Editing an antibody against a bacterial DUF5615 protein

The target is a bacterial DUF5615 domain-containing protein, with this sequence: MPERMAETLVYWIDAQLPPALAPWLTATFGVEAYSVAYLGYRNAEDEVIFQAARAAGVVMVSKDADFLERLVRLGPPPRLLYVTCGNTSKARLMEIFGRNFVQAHQLLLAGEPIVEITS

The starting antibody Fv is: VH: EVQLVESGGGLVQPGRSLRLSCTASGFTFEKSWFSWVRQAPGKGLEWVAEINRKLVRYHTEYAESVKGRFTISRDDSKSIVYLQMNSLRTEDTALYYCTRGGVIESGNITVYSFQPDVWGKGTTVTVSS VL: DIQMTQSPSSVSASVGDRVTITCRASQSVYYAVNWYQQKPGKAPKLLIYAAKNLQSGVPSRFSGSGSGTDFTLTISSLQPEDFASYFCQQRYFTSKTFGGGTKVEME

Every structure and outcome here is a computed prediction rather than a measurement, and real binding may differ.

The first candidate combines H:N52L, H:V56L and H:Y112R, and scores far below the start. (H: and L: mark the heavy and light chains, target residues have no prefix, and each chain is numbered sequentially.) Originally, H:N52 hydrogen-bonds to the V72 backbone and H:V56 rests against E69 and V72, on a target helix. H:Y112, in CDR-H3, pairs backbones with strand residue I114 and hydrogen-bonds to E116. The candidate cannot be placed reliably on the target, and no single edit can be blamed. The start remains the baseline, the best design so far.

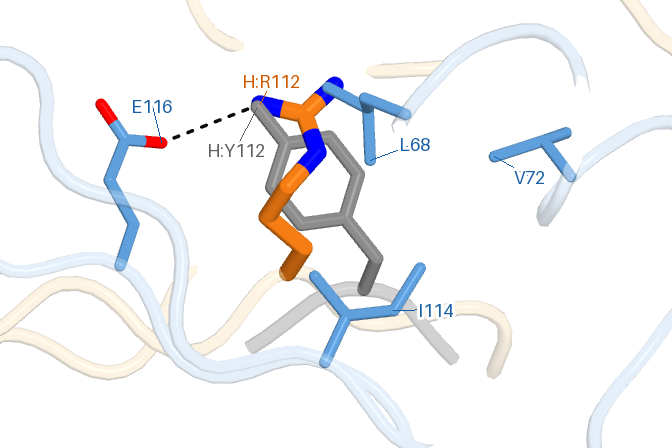
H:Y112R near L68, V72, I114 and E116, with the old side chain gray, the new one orange and target residues blue. Only one of the repeated predictions is pictured each time, with dashes for its possible hydrogen bonds; some don't hold up in repeat predictions, and the text doesn't count them.

Pairing H:N52L with L:Y30N gives a predicted loss. Leucine cannot make asparagine's side-chain hydrogen bond to V72, and CDR-L1 gives up the ring that lies against P77. Aromatic rings often sit well on proline, so either edit could matter, but the new binding geometry is too uncertain to tell.

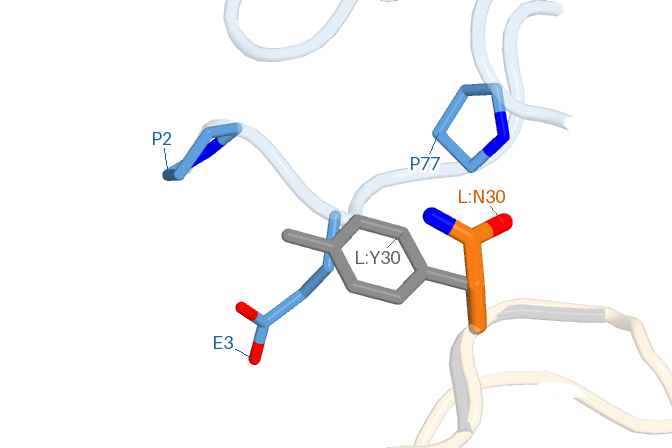
L:Y30N laid onto the earlier design's pose, near P2, E3 and P77.

With L:A32S and L:Y92S, the candidate scores far above the baseline. L:A32 has no lasting contact, whereas serine's hydroxyl bonds to the backbone of P76 in a target loop. In CDR-L3, L:Y92 hydrogen-bonds to R54 and leans on R54 and P77, while its replacement only grazes R54 and L74 to P76. Small polar side chains may let this loop settle closer, though the two edits cannot be separated. Elsewhere, H:R57 gains a salt bridge to D66 and H:S106 a hydrogen bond to Q103, while H:N52 and L:N53 lose their hydrogen bonds. Both serines join the baseline.

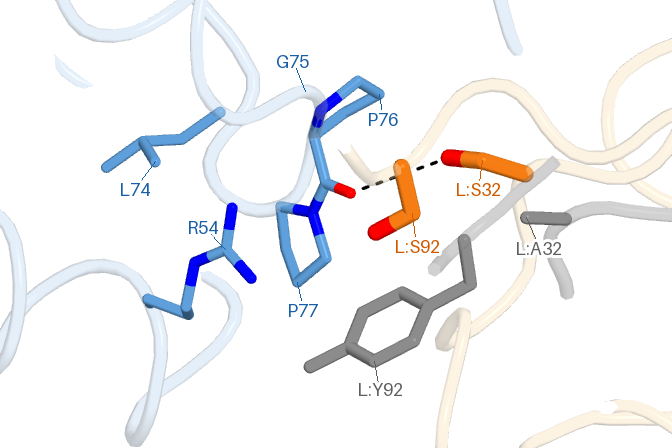
L:Y92S and L:A32S beside R54, L74, G75, P76 and P77.

Together, H:V56L, H:Y112R and H:S113T are predicted to destabilize the complex greatly. The longer H:L56 adds V72 to its contacts with L68 and E69, H:R112 holds I114 much as tyrosine does, and neither H:S113 nor H:T113 steadily engages the target. The bond from H:S106 to Q103 disappears, but the contacts hardly explain so large a drop.

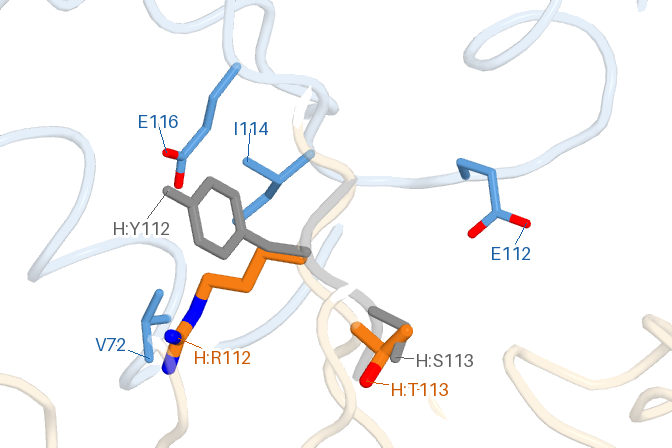
H:Y112R and H:S113T with V72, E112, I114 and E116.

The candidate carrying H:Y112R and L:F93T scores below the baseline. Arginine again keeps the backbone pairing with I114, and L:T93 skims R73 and L74 as the phenylalanine does. Apart from the loss of the same bond to Q103, little changes, and the cause is unclear.

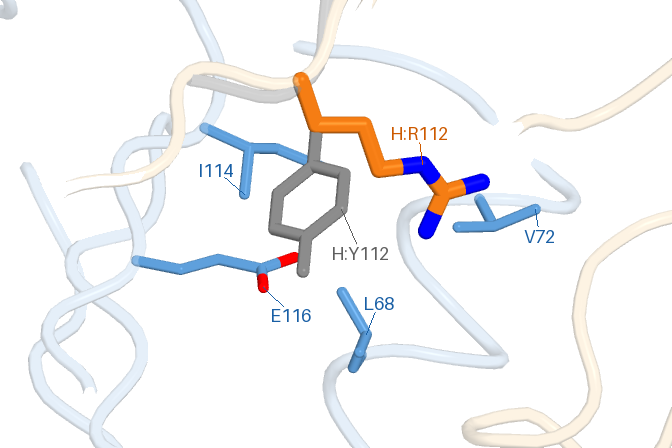
H:Y112R among L68, V72, I114 and E116.

Next come H:S113T, L:N53L and L:K96R, for a predicted gain. In CDR-L2, L:N53 only brushes A110 and G111, but leucine settles against both, plausibly because these small residues offer a surface that suits a nonpolar side chain. Neither H:T113 nor L:R96 makes a steady contact, so leucine is the most visible explanation, although it is not tested alone. The gain comes despite lost links from H:R57 to D66, H:S106 to Q103 and H:N108 to S119, which suggests that the Q103 bond is dispensable. All three edits are carried forward.

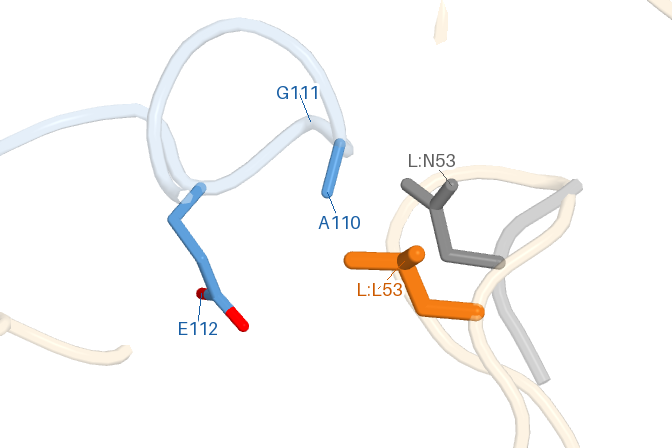
L:N53L next to A110, G111 and E112.

Combining H:N52E, H:N108M and H:I109T brings a large predicted loss. In the baseline, H:N108 pairs its backbone with T118, and H:I109 nestles against Q103 and I117. Their replacements make only glancing contacts, the antibody shifts, and L:L53 leaves A110. Threonine is smaller and more polar than isoleucine, so it may anchor this end of CDR-H3 poorly. H:E52, like the asparagine before it, scarcely reaches V72.

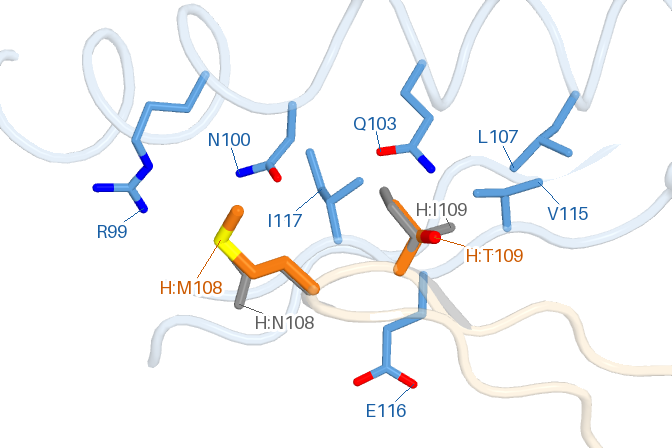
H:I109T and H:N108M near N100, Q103, L107, E116 and I117.

H:R53H with L:F93L is predicted to destabilize the complex. Histidine loses the arginine's faint contact with V72. L:F93 now lies against both R54 and L74, and the smaller leucine keeps only L74. That reduced coverage may contribute to the loss, which occurs even though H:R57 regains its salt bridge to D66.

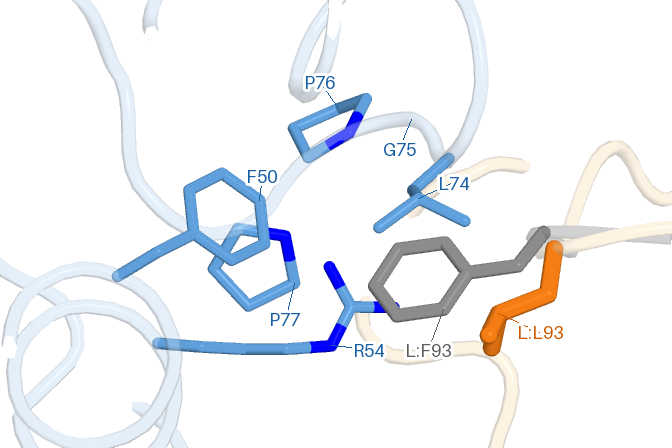
L:F93L with F50, R54 and the stretch from L74 to P77.

On its own, H:Y112R scores far below the baseline. Here the tyrosine touches L68, I114 and E116, pairs backbones with I114 and hydrogen-bonds to E116. With arginine, no dependable bound arrangement emerges. Although a positive charge looks attractive beside E116, in this baseline it apparently cannot replace a ring that serves both hydrophobic and polar neighbors.

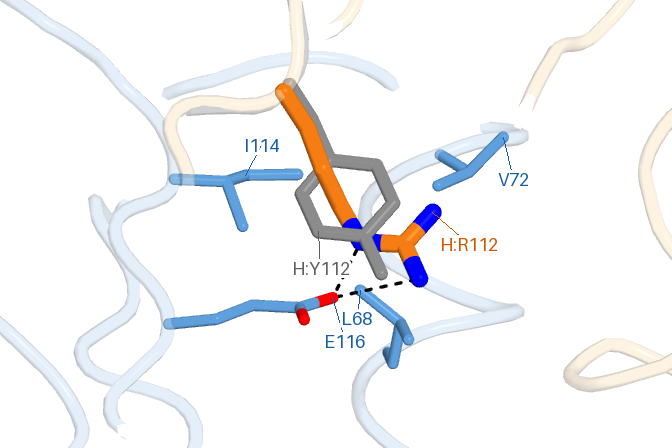
H:Y112R and the surrounding L68, V72, I114 and E116.

Another single edit, H:I104K, is predicted to stabilize the complex. The isoleucine in CDR-H3 has no steady partner on the target, while lysine forms a salt bridge with E112 in a target loop. Its long, flexible side chain seems to deliver a complementary charge without costing an existing contact. H:K104 enters the baseline.

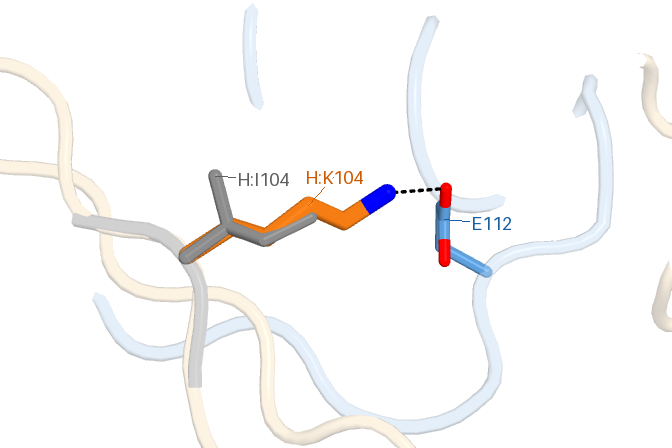
H:I104K beside the target's E112.

For H:R57K plus L:T94P, the result is a large predicted loss. Neither original residue steadily contacts the target in this baseline; afterwards, lysine just grazes E69 and proline stays unengaged. The larger changes are nearby in CDR-L3, where L:R91 loses its hydrogen bond to the L74 backbone and L:F93 comes away from R54 and L74, although L:Y31 in CDR-L1 gains contact with P76. Proline restricts the backbone and may reshape CDR-L3, but its effect is not isolated.

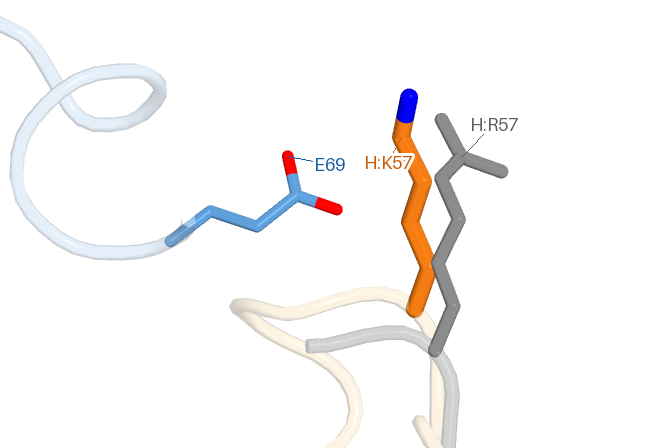
H:R57K near the target's E69.

A candidate with H:V111A, H:F114Y and L:Y30S scores far below the baseline. Beforehand, H:V111 rests on E112, L:Y30 covers P76 and P77, and H:F114 sits among V72, G75, P76, P113 and I114. Two edits remove packing surface, and the other adds a hydroxyl in a largely nonpolar pocket. Any of these could hurt, and there is no trustworthy model of the new contacts.

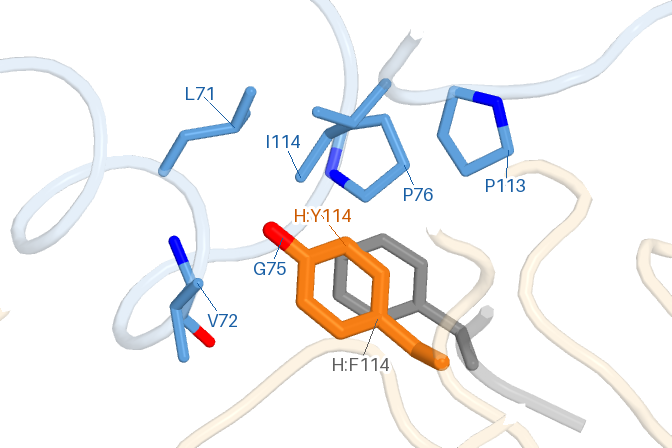
H:F114Y among L71, V72, G75, P76, P113 and I114.

Joining H:Y112R to L:R91Y yields a predicted gain. H:R112 keeps the backbone pairing with I114 and lies along I114 and E116, giving up tyrosine's contacts with L68 and V72 but forming a salt bridge to E116. L:Y91 trades arginine's bond to the L74 backbone for packing against P76. In CDR-H2, H:R53 also bridges to E116, H:N52 meets V72 and H:V56 meets L68, while the light chain loses some packing on E112, A110 and R54.

Since H:Y112R alone is a large predicted loss, its value evidently depends on its surroundings. L:Y91 may compensate by supplying a ring or removing a positive charge, but H:K104 is also new since that test. Both edits are kept.

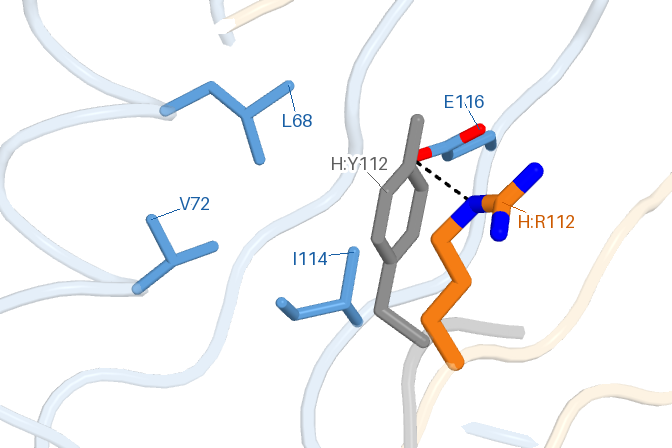
H:Y112R shown with L68, V72, I114 and E116.

H:I109Q and H:F114Y together are predicted to destabilize the complex greatly. In the baseline, H:I109 fits against N100, Q103 and I117, and H:F114 fills its pocket, which now includes L71. Both edits make a hydrophobic side chain more polar, and burying polar groups without partners is costly. That reading fits the earlier candidates at these positions, but neither edit is tested alone and this candidate's placement is uncertain.

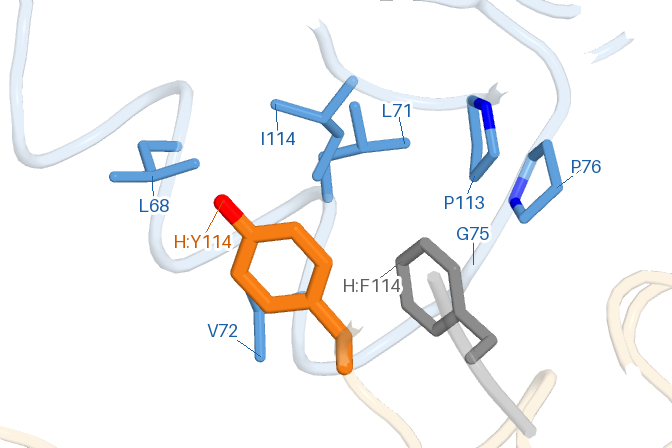
H:F114Y near L68, L71, V72, G75, P76, P113 and I114.

The best design carries H:I104K, H:Y112R, H:S113T, L:A32S, L:N53L, L:R91Y, L:Y92S and L:K96R. It scores far above the start and has a confidently predicted interface. Its sequence is: VH: EVQLVESGGGLVQPGRSLRLSCTASGFTFEKSWFSWVRQAPGKGLEWVAEINRKLVRYHTEYAESVKGRFTISRDDSKSIVYLQMNSLRTEDTALYYCTRGGVKESGNITVRTFQPDVWGKGTTVTVSS VL: DIQMTQSPSSVSASVGDRVTITCRASQSVYYSVNWYQQKPGKAPKLLIYAAKLLQSGVPSRFSGSGSGTDFTLTISSLQPEDFASYFCQQYSFTSRTFGGGTKVEME

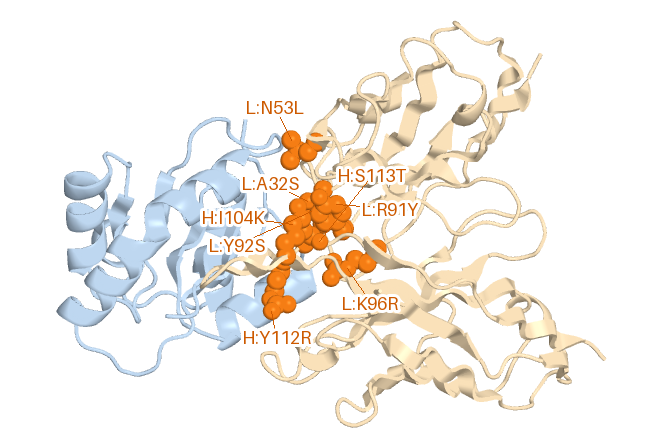
The whole final complex, with the target pale blue, the binder pale orange and side chains that differ from the start as orange spheres.

Against this target, the predictions favor a CDR-H3 that runs alongside the target's strand, with H:N108, H:T110 and H:R112 pairing backbones with T118, E116 and I114. They favor hydrophobic anchors at H:I109 and H:F114, and positive charges facing acidic residues: H:K104 at E112, H:R53 and H:R112 at E116, and H:R57 at D66 and E69. Nonpolar H:L55 and H:V56 cover the helix around L68. In the light chain, the favored pattern is small serines at L:S32 and L:S92, aromatic rings at L:Y30, L:Y31 and L:Y91 around P76 and P77, and nonpolar L:L53 beside G111.

The predictions argue against polar replacements at the two anchors, trimming the rings of L:Y30 or L:F93, and proline in place of L:T94, though all of these warnings come from combined edits. They also favor keeping H:Y112 unless the surroundings support arginine, which gives a predicted gain only alongside L:Y91 and H:K104.